# Mutations in a minibinder against RsfS

The target is ribosomal silencing factor RsfS from Chlamydiota.

Target sequence: MRHLQKAAQIIFDKKGFNILAIDVRGSSTLTDYVLFGEGSVDRHVIAIAKEIIDILKKEGERPIHVEGLEVGDWIVIDYLDYMIHLFMPGLRDKYQLETLFQEGEIIELKIELNESSSG

Starting binder sequence: NRELRRIQSRIRYFLRLARRLMRRMQEVKEEAERARRSGGSGEERRRELERLEKIERQIRNEWRQVQRILQELIQELREELQ

Predicted starting complex, target first:
């Protein structure tokens, strides 16, 4: 949970969007938690993924698998107990990947804002 | 060929998930066999077997979803090669 929260913060800080975390411990045997996020273009998605991997590695977390990093339109960072899926816009809906985890419970993420604008 | 690499990468990942589900199913079946042969308290054994049967159903449901996604990806691969 703590590392998942940190990964969500990294997505936000690097201007990623559509961030969603799901607790699937009661509904999936693949993992315990899933984090979804998006970047605007492939290089943006790659940059977010690399930052997550680098920062979590300093905290002793190593993924068991990373897929899609060379292309960047859809990257999976699999830490076994949690997964992180990062997409360019549109791909998230194409395969309806959230249906694999649809019975999970949405996690309320605590995202720290550097500045807020009320308009 | 970028599109071909995308499809292959997605297939590799879902095959990895399928293998994880297969490993988990084998573990659950082995636990169930041990529970049946233990000869311990009948009520505790029944609860354990019910828990394991629920996990088996979850694995089968996830297996079906993974296989559906793989079939779509394999069809996309065939179309890209032609």
């Amino acid at each position: 949970m703590r590392h998942l929260q940190k990964a969500a913060q990294i997505i936000f800080d690097k201007k990623g969007f559509n961030i969603l975390a799901i607790d699937v411990r009661g509904s999936s045997t693949l993992t315990d938690y899933v984090l979804f996020g998006e970047g605007s273009v492939d290089r943006h998605v790659i940059a977010i993924a690399k930052e997550i991997i680098d920062i979590l590695k300093k905290e002793g977390e190593r993924p068991i698998h990373v897929e899609g990093l060379e292309v960047g339109d859809w990257i999976v960072i699999d830490y076994l107990d949690y997964m992180i899926h990062l997409f360019m816009p549109g791909l998230r809906d194409k395969y309806q990947l959230e249906t694999l985890f649809q019975e999970g419970e949405i996690i309320e993420l605590k995202i720290e804002l550097n500045e807020s604008s009320s308009g | 060929n970028r599109e071909l690499r995308r499809i292959q990468s997605r297939i590799r990942y879902f095959l990895r998930l399928a293998r994880r589900l297969m490993r988990r199913m084998q573990e659950v079946k082995e636990e169930a066999e041990r529970a049946r042969r233990s000869g311990g308290s009948g009520e505790e054994r029944r609860r354990e077997l019910e828990r394991l049967e629920k996990i088996e159903r979850q694995i089968r449901n996830e297996w079906r979803q993974v296989q559906r996604i793989l079939q779509e990806l394999i069809q996309e691969l065939r179309e890209e090669l032609q």

All structures and binding effects described here are computed, not measured.

## R to I at position 2, R to M at 6, R to S at 16, E to I at 76

Binder R2 and R6 form salt bridges with target D42 and D73, while binder R16 and E76 hydrogen-bond to target H65 and Y95. The variant is predicted to bind about as strongly as the starting design, which remains the running best. Of the new residues, only M6 keeps a firm contact, with target V71, suggesting that these polar interactions are dispensable here.

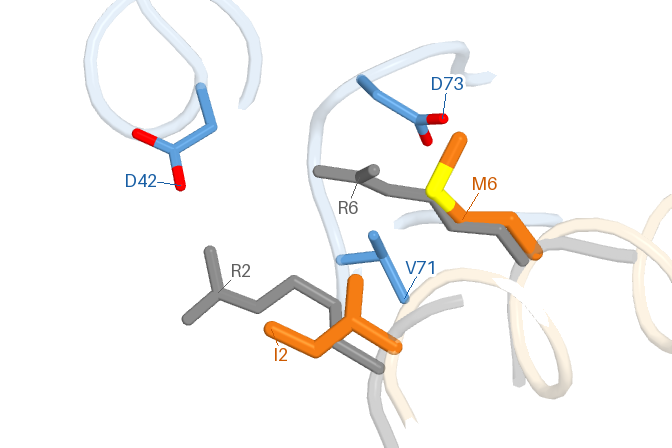
Binder R to M at position 6 and R to I at 2 near target D42, V71 and D73, with old side chains gray, new ones orange and target residues blue. These views use one predicted model apiece and draw its polar contacts as dashes; the text follows the consensus of the predictions, so the two can differ.

## S to K at position 9, R to L at 10, R to D at 24, Q to N at 65

Binder S9 hydrogen-bonds to target E67, and binder R10 pairs with target D73 while lying against W74 and Y95. Binder R24 grazes target T29, and binder Q65 meets target L100. These mutations disfavor predicted binding and are dropped. No reliable complex emerges, but losing the charge and hydrogen bonding of R10 is a plausible cause.

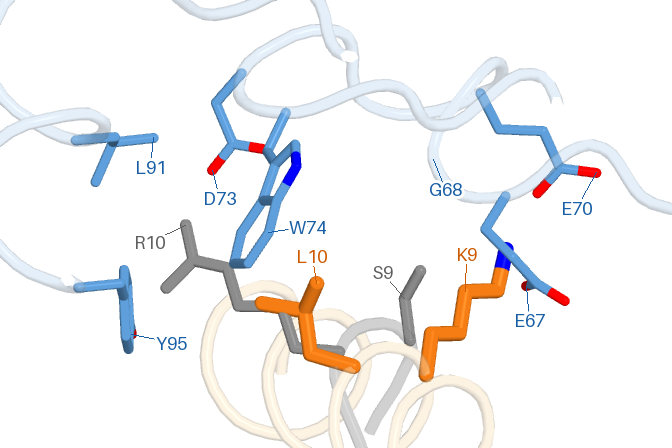
Binder R to L at position 10 and S to K at 9 near target E67, D73, W74 and Y95.

## R to N at position 10, L to F at 17, E to L at 62

Binder R10 pairs with target D73, binder L17 touches target L30, and binder E62 hydrogen-bonds to target loop residues S28 and T29. The prediction is a regression from the running best, with no dependable binding geometry. Short, neutral asparagine probably cannot stand in for arginine, although the other mutations may contribute.

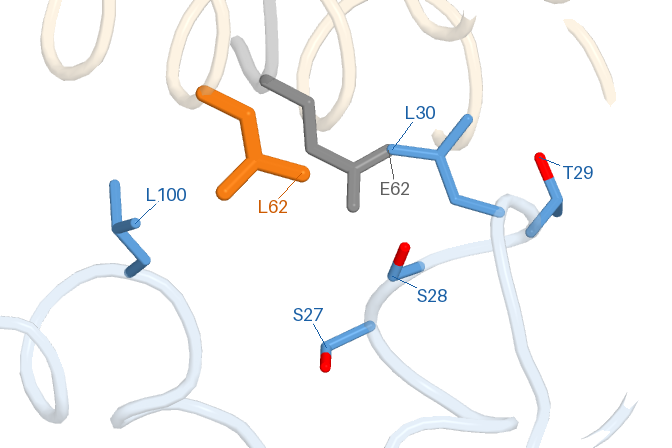
Binder E to L at position 62 near target S28, T29, L30 and L100.

## Q to I at position 58, E to D at 76

Binder Q58 hydrogen-bonds to the backbone of target G26, and binder E76 to target Y95. The variant's modelled engagement with the target likely intensifies, and it becomes the running best.

Binder I58 rests against target S28 and T29. Binder D76 keeps the bond to target Y95 and adds a salt bridge to K94, while binder E72 now also touches target Y95. Better loop packing, the new charge pair or both could explain the gain.

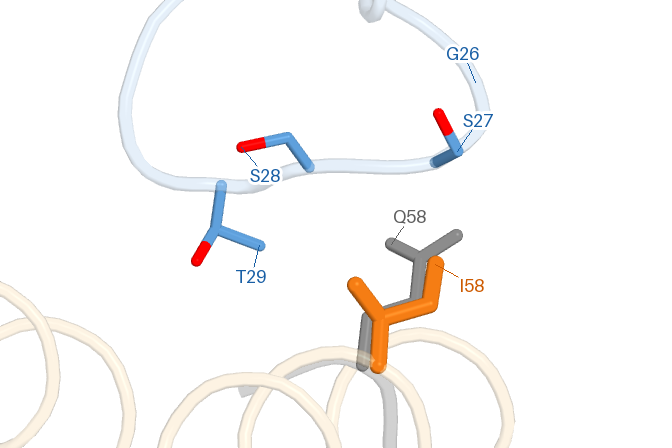
Binder Q to I at position 58 near target G26 through T29.

## F to L at position 14, R to K at 20, Q to K at 65

Binder F14 contacts target W74 and L97, and binder Q65 contacts target L100. Binder R20 pairs with target D78 and hydrogen-bonds to the L30 backbone. In the model, the variant appears to bind about as tightly, so the running best stands.

Binder L14 retains only target W74, and binder K20 keeps the salt bridge without the backbone bond. Binder K65 adds a backbone bond to target T99 and a salt bridge to E103, perhaps offsetting those losses.

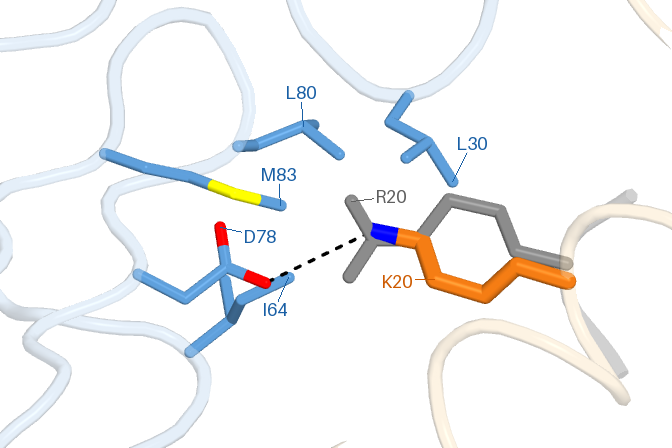
Binder R to K at position 20 near target L30 and D78.

## L to I at position 17, R to Y at 20, Q to H at 65

Binder L17 and R20 both touch target L30, the arginine also pairing with target D78, and binder Q65 lies against target L100. This variant is predicted to be a much weaker binder and is discarded. Its placement is uncertain, but tyrosine, unlike lysine, cannot preserve the salt bridge, which may be costly.

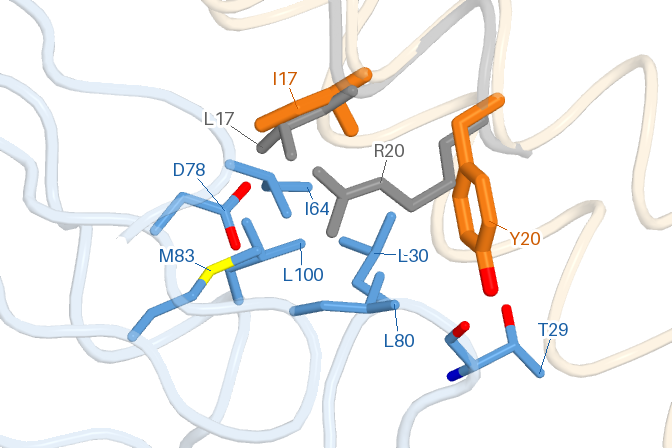
Binder R to Y at position 20 and L to I at 17, overlaid on the earlier design's pose, near target L30, D78 and M83.

## R to Q at position 10, E to H at 62, R to F at 68

Binder R10 links target D73 and Y95, binder E62 bonds to target S28 and T29, and binder R68 only brushes target Y95, Q96 and T99. The variant is computed to bind less strongly than the running best. No trustworthy contacts are available, though the result again fits a need for arginine at binder position 10.

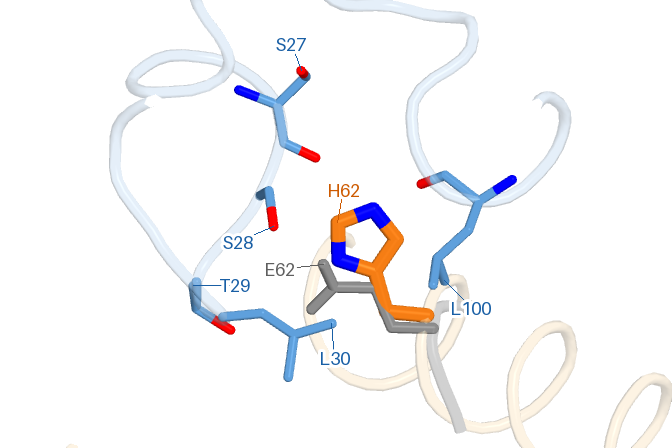
Binder E to H at position 62 near target S28, T29 and L30.

## S to Y at position 9, R to M at 20, I to Y at 59, Q to V at 65

Binder S9, R20, I59 and Q65 contact target E67, D78, T29 and L100, respectively. Together the mutations strongly disfavor predicted binding and are not kept. The model finds no convincing arrangement. Methionine removes the charge facing target D78, and the bulky tyrosines may crowd the interface.

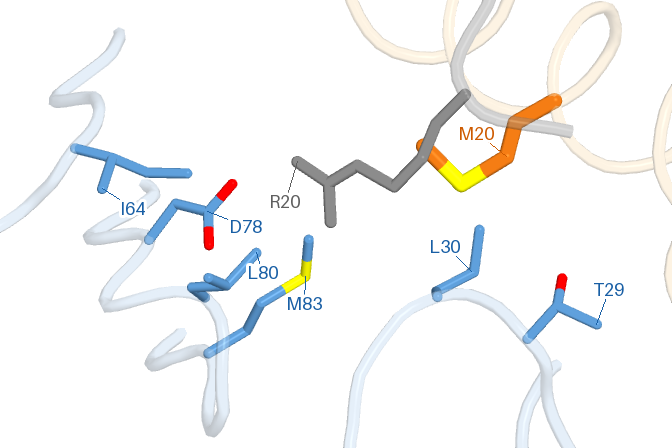
Binder R to M at position 20 near target L30, D78 and M83.

## R to S at position 12, I to L at 58, E to N at 62, E to R at 72

Binder R12 forms a salt bridge with target E67, binder I58 and E62 meet target S28 and T29, and binder E72 touches target Y95. The computed result is a step back from the running best. Losing the salt bridge may matter, but with the complex unresolved the cause stays open.

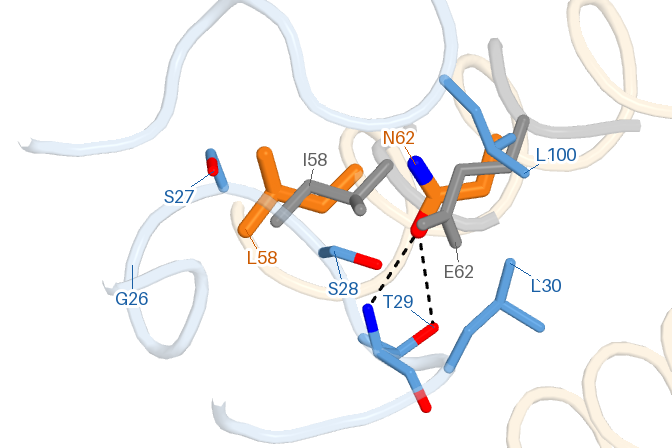
Binder E to N at position 62 and I to L at 58 near target G26 through L30.

## I to M at position 58, L to R at 73

Binder I58 lies against target S28 and T29, and binder L73 against target Y95. The variant's predicted engagement likely fades, leaving the running best unchanged.

Binder M58 still covers the loop and also reaches target S27. Binder R73, however, has no stable partner, and target Y95 loses its packing with binder E72 and its hydrogen bond with binder D76. Placing a charge beside this aromatic ring seems the likelier problem.

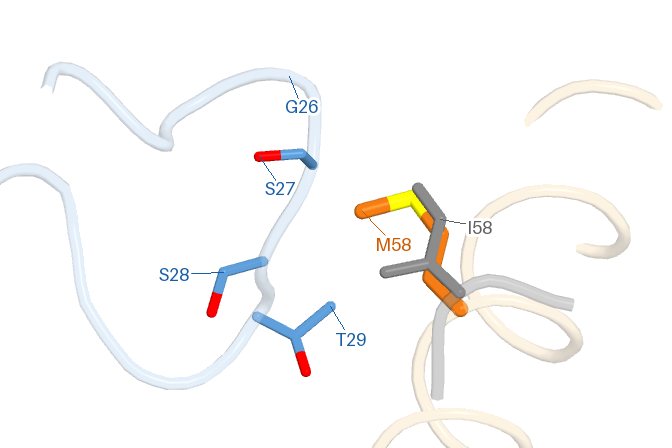
Binder I to M at position 58 near target S27, S28 and T29.

## F to Y at position 14, R to W at 16, L to I at 21, D to N at 76

Binder F14 touches target W74 and L97, binder R16 and L21 touch target H65 and L30, and binder D76 pairs with target K94. In the prediction, the variant appears to bind far less tightly, and it is set aside. Without a credible bound structure, a buried hydroxyl at position 14 or excess bulk at 16 remains only a conjecture.

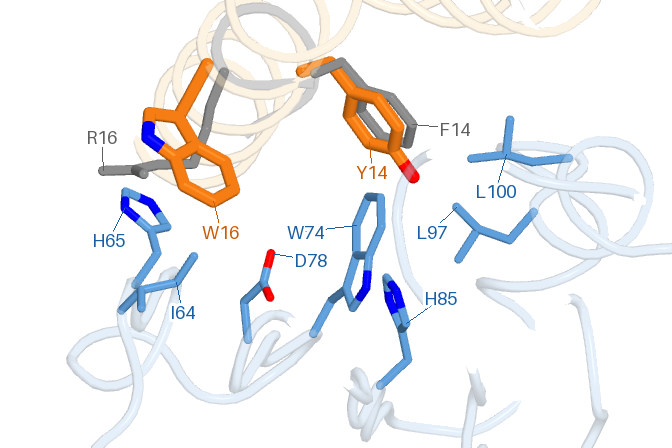
Binder F to Y at position 14 and R to W at 16 near target H65, W74, D78 and L97.

## R to H at position 12, E to K at 62

Binder R12 pairs with target E67, and binder E62 hydrogen-bonds to target S28 and T29. This variant is expected to be a much weaker binder than the running best, and it cannot be placed reliably. Mostly neutral histidine probably forfeits the salt bridge, and lysine may fit poorly beside the loop.

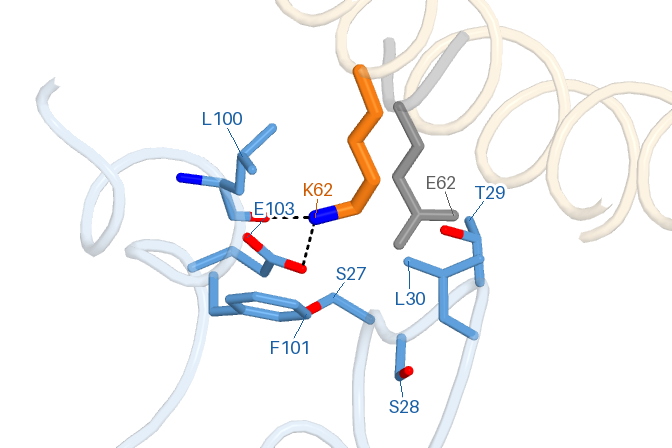
Binder E to K at position 62 near target S28, T29, L100 and E103.

## E to N at position 62, V to I at 66

Binder E62 bonds to target S28 and T29, whereas binder V66 only skims target L100. The variant is predicted to bind less strongly than the running best, with no settled orientation. Weakening the loop bonds without gaining anything in exchange could be responsible, as could the larger residue at 66.

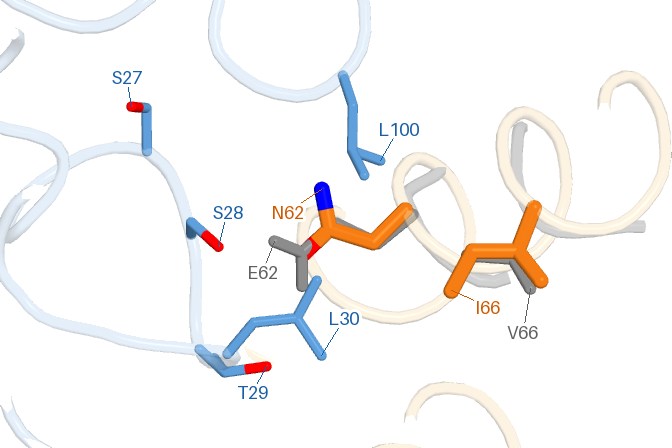
Binder E to N at position 62 and V to I at 66 near target S28, T29 and L100.

## L to F at position 21, E to I at 62

Binder L21 and E62 both touch target L30, and the glutamate bonds to target S28 and T29. The pair of mutations sharply disfavors modelled binding and is dropped. New contacts cannot be assigned, but phenylalanine may crowd the loop just as isoleucine gives up the hydrogen bonds to it.

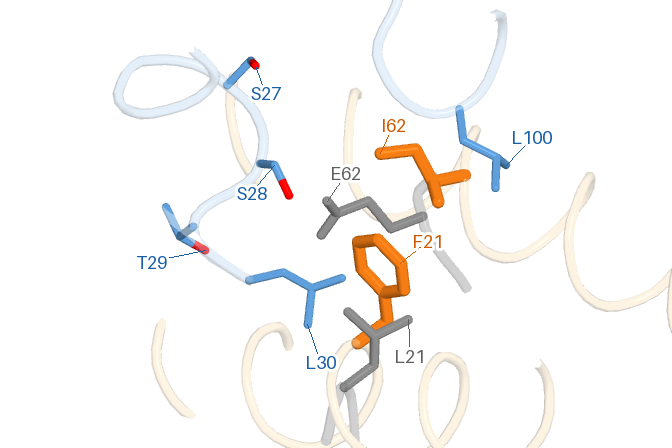
Binder E to I at position 62 and L to F at 21 near target S28, T29 and L30.

## R to A at position 6, Y to V at 13, R to Y at 16

Binder R6 pairs with target D73, binder Y13 rests on target V76 and H85, and binder R16 touches target H65. The prediction is a large improvement on the running best, and all three mutations are carried forward.

Binder A6 still touches target D73, and binder V13 sits against target E67, W74 and V76. Binder Y16 lies on target H65 and hydrogen-bonds to D78. Binder R10 gains packing with target D73 and L91, although binder S9 loses its bond to target E67. Smaller residues may let the helix settle while the tyrosine hydroxyl anchors it, but no mutation is tested alone.

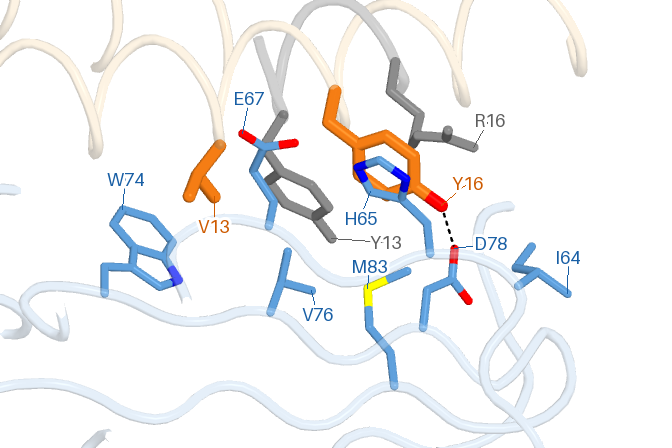
Binder Y to V at position 13 and R to Y at 16 near target H65, E67, W74, V76 and D78.

## N to R at position 61, E to V at 62, L to V at 73, D to E at 76

Binder N61 has no lasting target contact, and binder E62 bonds to target S28 and T29. Binder L73 and D76 meet target Y95, the aspartate also pairing with target K94. The variant's computed engagement likely intensifies, making it the running best.

Binder R61 hydrogen-bonds to the backbone of target T99 and L100, touches Q102 and pairs with E103. Binder V62 meets target L100, while binder V73 and E76 preserve their predecessors' contacts. Binder R24 now bonds to target S28. These additions may compensate for removing E62, whose earlier replacements all accompany predicted losses.

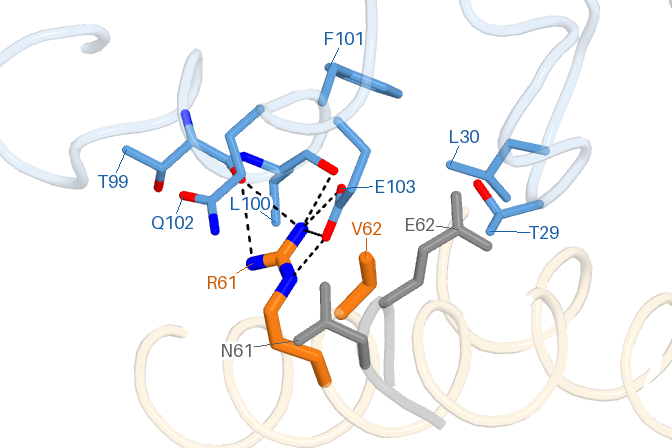
Binder E to V at position 62 and N to R at 61 near target T99, L100, Q102 and E103.

## The final design and what RsfS favors

That last variant is the best overall, with a confidently modelled interface and far better predicted binding than the start.

Final binder sequence: NRELRAIQSRIRVFLYLARRLMRRMQEVKEEAERARRSGGSGEERRRELERLEKIERIIRRVWRQVQRILQEVIQELREELQ

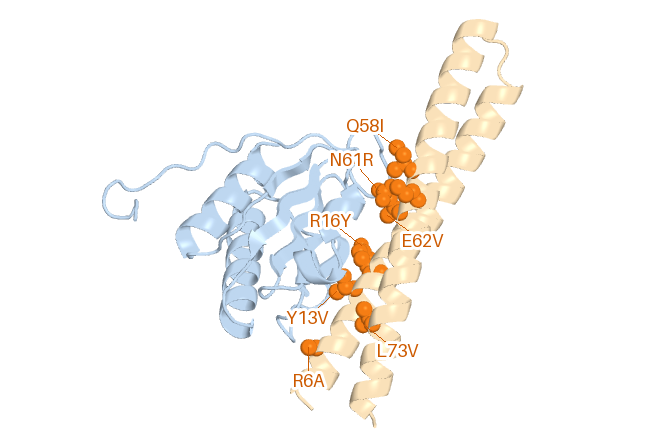
The final complex, with the target pale blue, the binder pale orange and side chains that differ from the start as orange spheres.

On the binder's first helix, the predictions favor positive residues at 10, 12 and 20, facing target D73, E67 and D78. They also favor small residues at 6 and 13 combined with tyrosine at 16. Nonpolar binder F14, L17 and L21 cover target W74, L97, M83 and L30.

On the second helix, they favor isoleucine at 58 and 59 against the target loop around T29, and arginine at 61 together with valine at 62 near target L100 and E103. Target Y95 is best matched by aliphatic residues at binder positions 69 and 73, with an acid at 76 that also reaches target K94.

The predictions argue against removing the charges at binder positions 10, 12 and 20, placing arginine at 73, or replacing E62 without compensating contacts. Because every variant combines mutations, these preferences for individual positions remain inferences.